# Designing a minibinder against the strand edge of a Pseudomonas DUF3509 protein

A valine on a beta strand marks the middle of this site on the target, a DUF3509 domain-containing protein from Pseudomonas. The starting 68-residue minibinder paired its second strand with that strand and laid its second helix across the adjoining sheet. All structures and binding outcomes here were computed, and none was measured.

Target sequence: MSTPLSLDAAEKLVVRAFVPLGCVTSANPDGKSFGFSVLNAQGEQVFALAEVTSAQYGNPMALKCLIEEARQEVIQKGETLNAWEMPFITDPDALPPPAVN

Starting binder: NRNAEFAERMQRKILREIARSNDLVFPVEVDGHRFTFSIPPGLSARALRRLARSIVRFFLRHLRRRAQ

Co-folded model of the target and the binder:
């Protein structure tokens, strides 16, 4: 039985999803949602969301879609991003499995 | 002013944490406020200062939202 992603786990996933650009996250006062901003090497904000709710990040597939949409907006603004894949997460604390092939 | 002093403390803390760590993800706390950030690799010192300023600006906007 899967457990929804925690706020902390979701923040850690988001902050790593926009390499080589910078990213900053901060938990909102409700303790259940967070905001994030993607920053280019010039320090300009190229994407931001003020609120990612627990409904959006708790489901790994929903969070994957949210991140992929944000990445596309960043790319459309002319930035280059490294390849990114949603880690395989059946447990919020799990590391990605090693490559088999 | 008070926000400017806070912003300078935050920027110094951010730059100190970047200098101390080989990690790409940096949790930092200033005056009871926590946030997490990542830094593009290979930035010059000037670019790092610029990025740190932008991170502080994001956080100050975030705090302003909470106050309302």

Each step changed the best design so far and was compared with it.

## The pairing strand and the helix beside it

Step 1 was p.Phe35Tyr, at a binder strand residue that rested on target Ser26. Our model estimated that it diminished binding, and it was dropped. No reliable pose emerged, so one can only infer that the added hydroxyl was hard to accommodate.

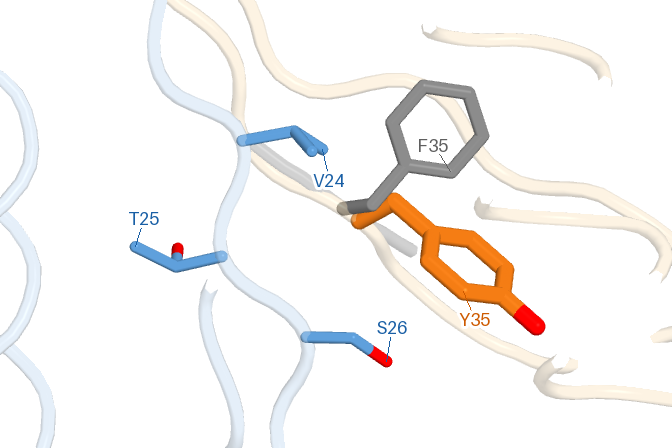
The p.Phe35Tyr substitution beside target Val24, Thr25 and Ser26, with the old side chain gray, the new one orange and target residues blue. Each close-up shows one of several predicted models, with close polar atoms joined by dashes; the description keeps to bonds found in a majority of the models.

Step 2 combined p.Arg34His/p.Arg65Lys. Binder Arg34, on the strand, grazed target Ser26, and binder Arg65, on the helix, grazed target Ala50. With both changes, the modelled complex seemed about as tightly bound, and neither was kept. The histidine brushed target Ser26 and Ala27 and the lysine brushed Ala50, so these side chains probably contributed little either way.

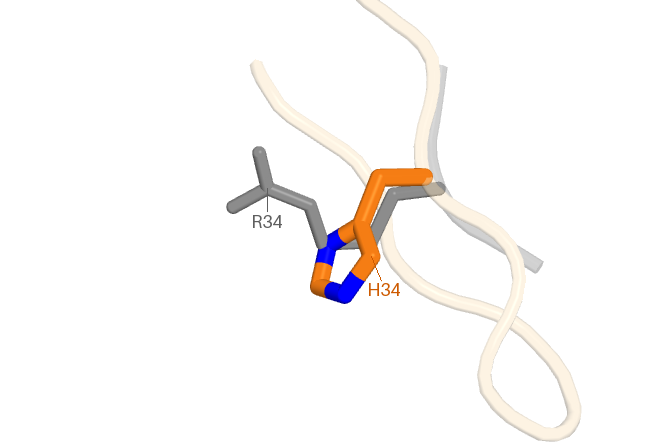
The p.Arg34His substitution, with no target residue near enough to be drawn.

Step 3 was p.Ser38Thr. This binder strand serine lay against target Val15, hydrogen-bonded to the backbone of Val15 and Cys23, and paired main chain to main chain with Cys23. For this variant, the interface was predicted to bind far better, and it became the best design so far. Threonine preserved all those contacts. Binder Phe35 also reached target Val24, binder Phe59 reached target Ser26, and binder Pro40 shifted from target Pro20 to Ala41. Threonine retains the hydroxyl while its branching favors a strand, which plausibly steadied the pairing.

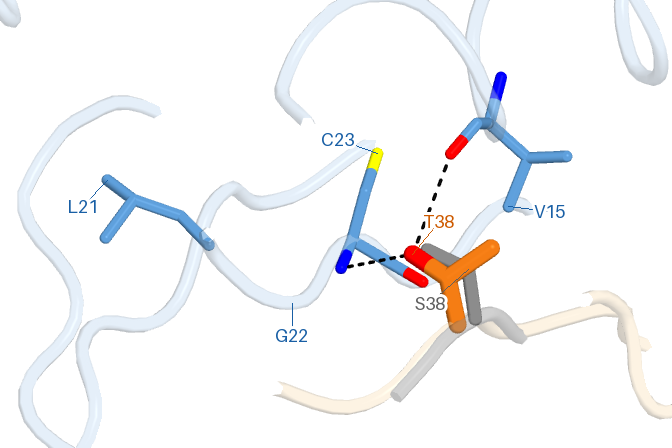
The p.Ser38Thr substitution among target Val15, Leu21, Gly22 and Cys23.

Step 4 introduced p.His62Glu on the binder helix, where the histidine touched and hydrogen-bonded to target Asn28. The prediction was that engagement with the target would be impaired, so histidine stayed. Glutamate hardly reached Asn28, and binder Ile55 lost target Val24. The ring probably offered a mix of packing and hydrogen bonding that a flexible carboxylate could not.

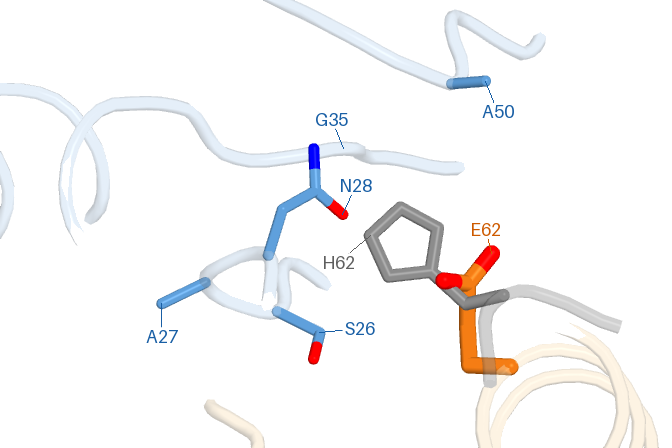
The p.His62Glu substitution near target Ser26, Ala27 and Asn28.

Step 5 tried p.Phe35His, replacing a binder ring that now lay on target Val24 and Ser26. The variant's affinity was estimated to be far lower than that of the best design so far, and it was discarded. As with tyrosine, there was no trustworthy pose. Both replacements add polarity, suggesting that this spot prefers a fully nonpolar ring.

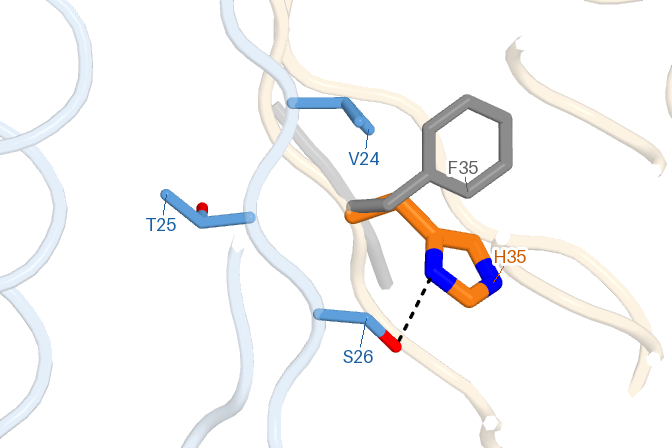
The p.Phe35His substitution beside target Val24, Thr25 and Ser26.

Step 6 joined p.Thr38Ser/p.His62Glu, changing the binder's links to target Val15 and Cys23 and to target Asn28. Our model estimated that the pair weakened binding, and it was set aside. Serine kept the strand hydrogen bonds, but glutamate had no stable contact, and binder Phe35 left target Val24. Each substitution went in a direction already disfavored, so both may have contributed.

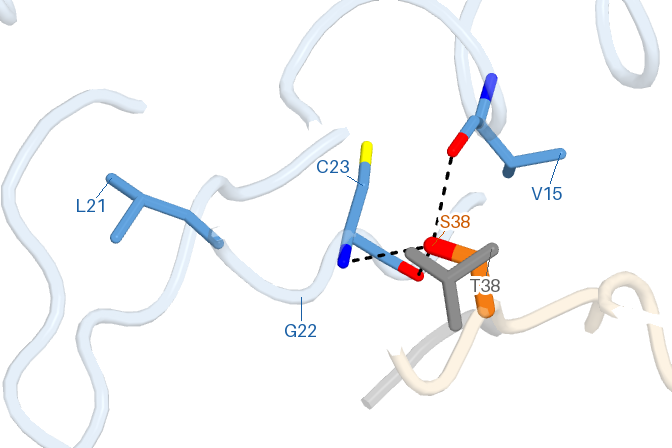
The p.Thr38Ser substitution among target Val15, Leu21, Gly22 and Cys23.

## The flanking loops and the helix face

Step 7 was p.Leu24Tyr, in a binder loop where leucine touched target Val19. With tyrosine, the predicted complex seemed more loosely bound, so leucine remained. The ring still met Val19, while binder Pro40 lost target Ala41. Extra bulk may have nudged the binder, though the contacts gave no clear explanation.

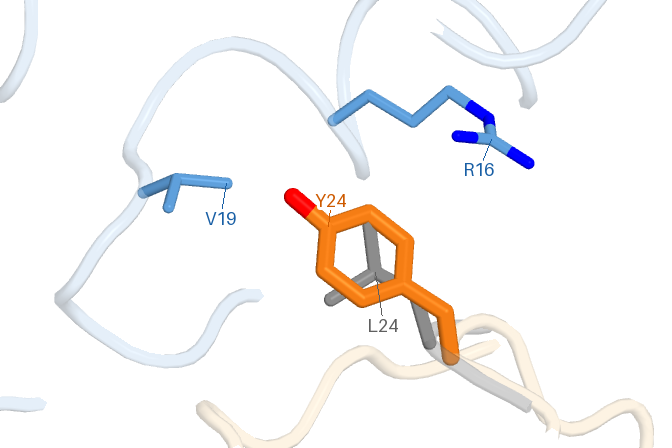
The p.Leu24Tyr substitution near target Arg16 and Val19.

Step 8 made p.Phe58Asn. This binder helix phenylalanine spread across target Val24, Gly35, Phe36 and Ser37. For the variant, the interface was computed to bind far worse, and it went no further. Asparagine only skimmed target Ser37, Leu39 and Gln45. A small polar group presumably could not cover the flat patch that the absence of a side chain at target Gly35 leaves open.

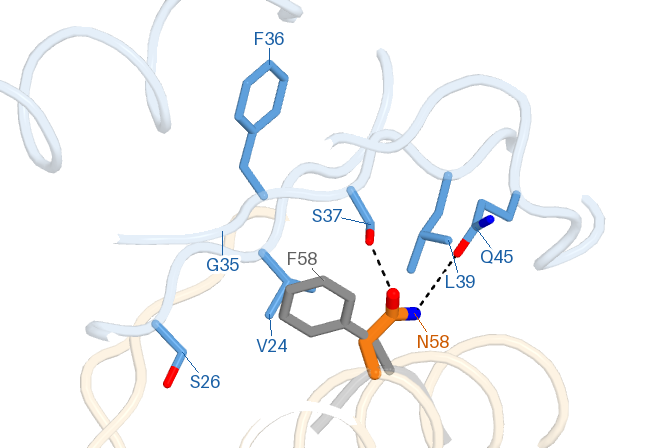
The p.Phe58Asn substitution over target Val24, Gly35, Phe36 and Ser37.

Step 9 was p.Arg66His, near the end of the binder helix. Arginine lay against target Asn28 and Pro29 and formed a salt bridge with Asp30. Engagement was expected to be roughly preserved, and arginine was retained. Histidine kept the packing and hydrogen-bonded to target Asn28, without the salt bridge. Either the new bond compensated or that peripheral charge pair was worth little.

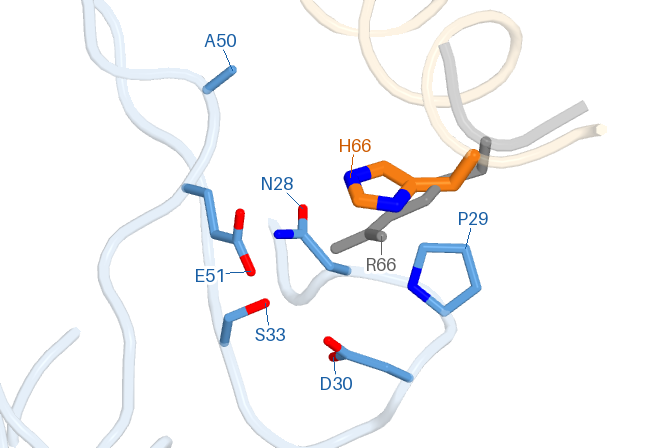
The p.Arg66His substitution beside target Asn28, Pro29 and Asp30.

Step 10 paired p.Thr38Val/p.Ile39Arg. Binder Thr38 bonded to the backbone of target Val15 and Cys23, while binder Ile39, in the following loop, was only in glancing contact with target Pro20 and Gly22. The estimated affinity fell far below that of the best design so far, and the pair was rejected. No dependable pose was found. Valine has threonine's shape without its hydroxyl, a likely loss, but the long, charged arginine could equally have been responsible.

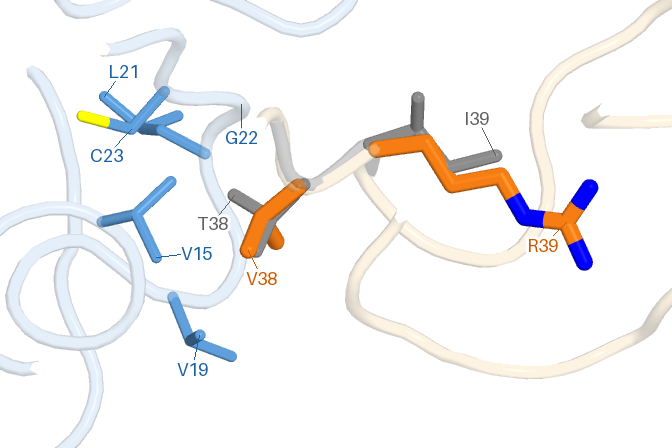
The p.Thr38Val/p.Ile39Arg substitutions near target Val15, Val19, Leu21, Gly22 and Cys23.

Step 11 was p.Arg50Tyr, early in the binder helix, where arginine hydrogen-bonded to the backbone of target Gln42. Our model estimated a large drop in binding, so arginine stayed. Tyrosine just brushed target Gln42 and Gly43, and binder Pro40 and Leu43 both lost target Ala41. A rigid ring apparently suited this turn less well than a long, flexible hydrogen-bond donor.

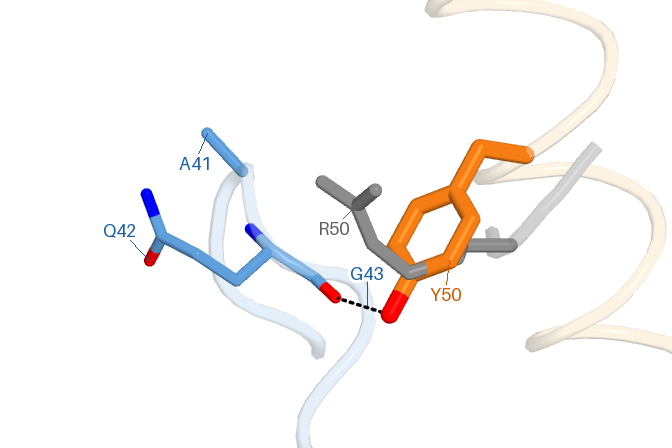
The p.Arg50Tyr substitution beside target Ala41, Gln42 and Gly43.

Step 12 combined p.Phe26His/p.Leu51Val. Binder Phe26, on the first strand, had no lasting target contact, and binder Leu51, on the helix, sat on target Leu39. With both, the modelled complex seemed more tightly bound, and they were carried forward. The histidine stayed clear of the target, valine lightly touched target Leu39, Asn40, Ala41 and Gly43, and binder Pro41 regained target Pro20. A smaller side chain may have let the helix settle, but the contacts did not explain the gain, and neither substitution was tested alone.

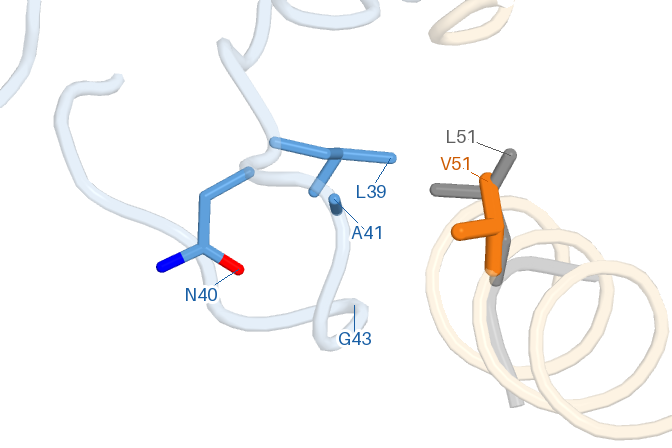
The p.Leu51Val substitution near target Leu39, Asn40, Ala41 and Gly43.

Step 13 introduced p.Phe59Met, at a binder helix position then making only faint contact with target Ser26. For this variant, the interface was predicted to bind better, and it became the best design so far. Methionine settled onto Ser26, as did binder His62, while binder Phe35 came off it. Binder Ile55 also gained target Leu39. The flexible chain probably fitted this space more easily than a ring.

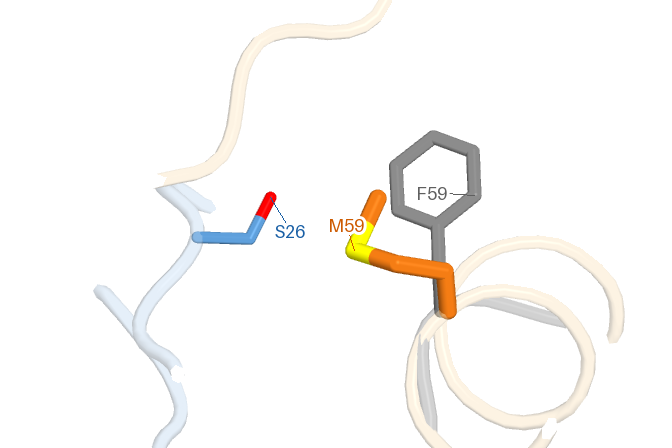
The p.Phe59Met substitution next to target Ser26.

## Across the sheet and along its rim

Step 14 was p.Thr36Val. This binder strand threonine touched target Val15 and paired through its main chain with target Thr25. The model suggested that engagement would be about the same, and threonine was left in place. Valine maintained both interactions, implying that this position needed shape and backbone pairing more than a hydroxyl.

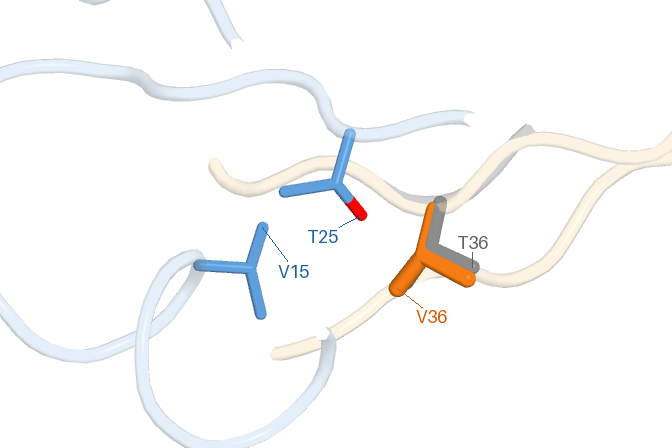
The p.Thr36Val substitution with target Val15 and Thr25.

Step 15 tried p.Val51Lys, where the binder's valine sat loosely against target Leu39, Asn40, Ala41 and Gly43. Affinity was estimated to be much lower than for the best design so far, and lysine was not adopted. It hydrogen-bonded to the backbone of target Leu39 and Asn40, but binder Pro40 lost target Gly22 and Ala41, and binder Phe35 lost target Val24. Fitting a long, charged chain here likely cost more than the new bonds returned.

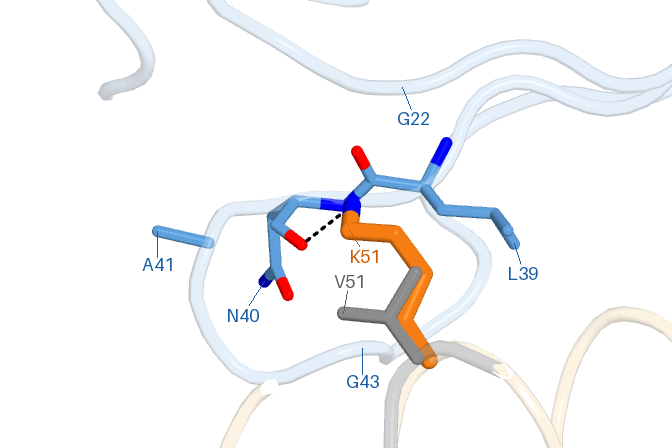
The p.Val51Lys substitution among target Gly22, Leu39, Asn40, Ala41 and Gly43.

Step 16 joined p.Leu24Val/p.Phe58Lys. Binder Leu24 touched target Val19, and binder Phe58 covered target Val24, Gly35, Phe36 and Ser37. Our model estimated that the pair sharply diminished binding, and it was dropped. The shorter valine lost Val19. Lysine still touched target Val24 and Ser37 and bonded to Gln45, but left Gly35 and Phe36 uncovered. Given the asparagine result, losing the ring probably mattered, although the loop change may have added to the cost.

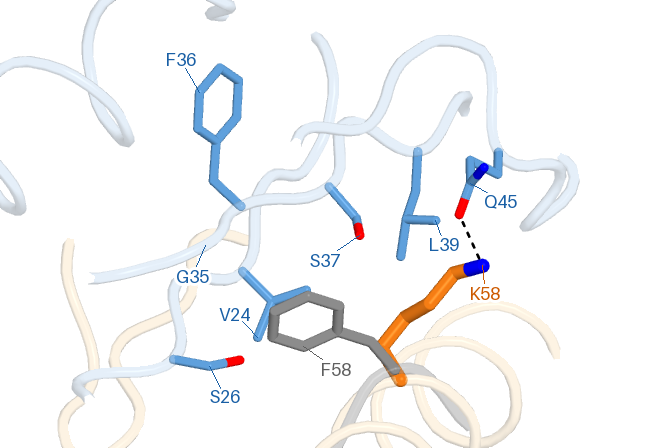
The p.Phe58Lys substitution over target Val24, Gly35, Phe36, Ser37 and Gln45.

Step 17 made p.Val25Ile/p.Met59Tyr. Binder Val25, in a loop, lay on target Val15 and Arg16, and binder Met59 on target Ser26. With these changes, the computed complex seemed more loosely bound, so neither was kept. Isoleucine held the same contacts, whereas tyrosine only grazed Ser26 and binder Arg34 lost its backbone hydrogen bond to that serine. This fitted the idea that rings sit poorly at binder position 59, though a role for isoleucine could not be excluded.

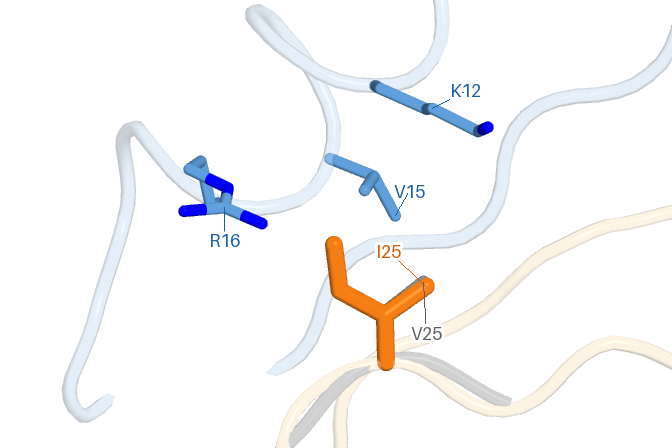
The p.Val25Ile substitution near target Lys12, Val15 and Arg16.

Step 18 was p.His33Arg, at a binder strand position with no consistent target contact. For this variant, the interface was predicted to bind much as before, and histidine stayed. Arginine just reached target Pro29. Binder Arg34 gained a salt bridge with target Asp8, while binder Met59 lost target Ser26 and binder Phe35 moved from target Val24 to Ser26. The gains and losses may have cancelled.

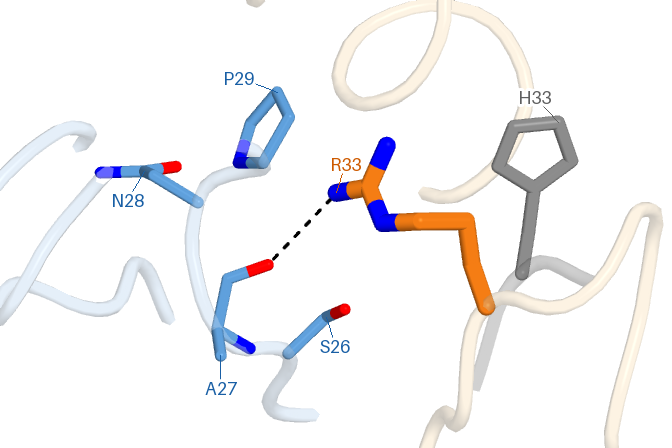
The p.His33Arg substitution near target Ser26, Ala27, Asn28 and Pro29.

Step 19 tested p.Arg65Lys alone, where the binder's helix arginine skimmed target Asn28, Ala50 and Glu51. Engagement was expected to be essentially unchanged, and the substitution was not kept. Lysine made no persistent contact, which suggested that this position lay outside the working interface.

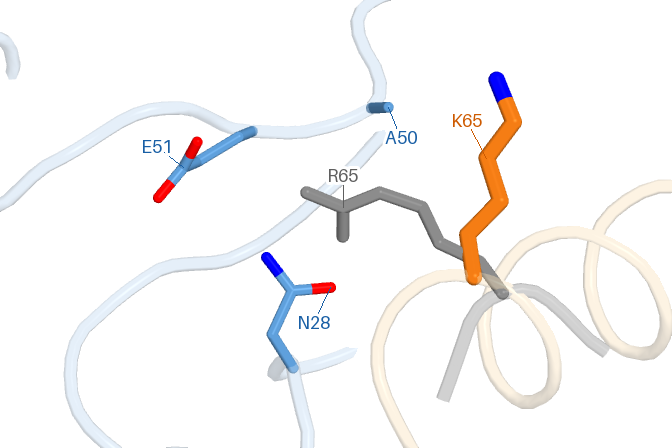
The p.Arg65Lys substitution near target Asn28, Ala50 and Glu51.

## The whole interface

The best design overall came from step 13 and carried p.Phe26His/p.Ser38Thr/p.Leu51Val/p.Phe59Met. It was predicted to bind far better than the starting design, with a confidently modelled interface.

Final binder: NRNAEFAERMQRKILREIARSNDLVHPVEVDGHRFTFTIPPGLSARALRRVARSIVRFMLRHLRRRAQ

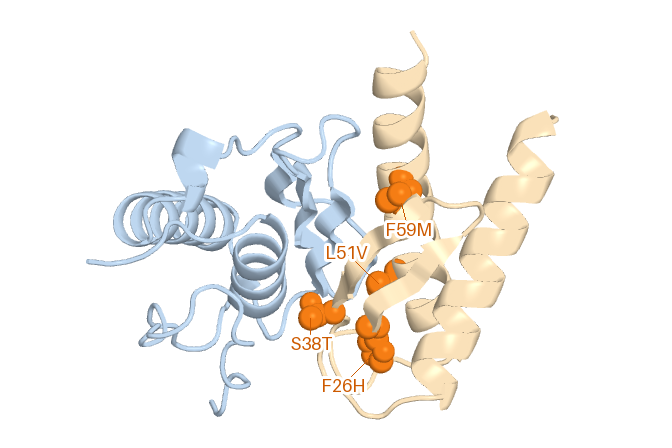
The whole final complex, with the target pale blue, the binder pale orange and side chains that differ from the start shown as orange spheres.

The predictions favored a binder strand paired with target Cys23 and Thr25. Threonine was preferred at binder position 38, where it hydrogen-bonded to the backbone of target Val15 and Cys23, while position 36 accepted threonine or valine. Over the target sheet, the models favored phenylalanine at binder positions 35 and 58, the first on target Val24 and the second extending across Gly35, Phe36 and Ser37.

Around that center, they favored flexible methionine at binder position 59 against target Ser26, histidine at 62 for target Asn28, arginine at 50 beside target Gln42, and leucine at 24 on target Val19. Binder position 51 did best with a small nonpolar residue, although valine arrived together with histidine at 26. Binder positions 33, 34, 65 and 66 tolerated the swaps tried.

The predictions argued against polar replacements for either central phenylalanine and, on the binder, against glutamate at 62, lysine at 51 and tyrosine at 24 or 50. New hydrogen bonds or salt bridges did not improve predicted binding when they came at the expense of packing on the sheet.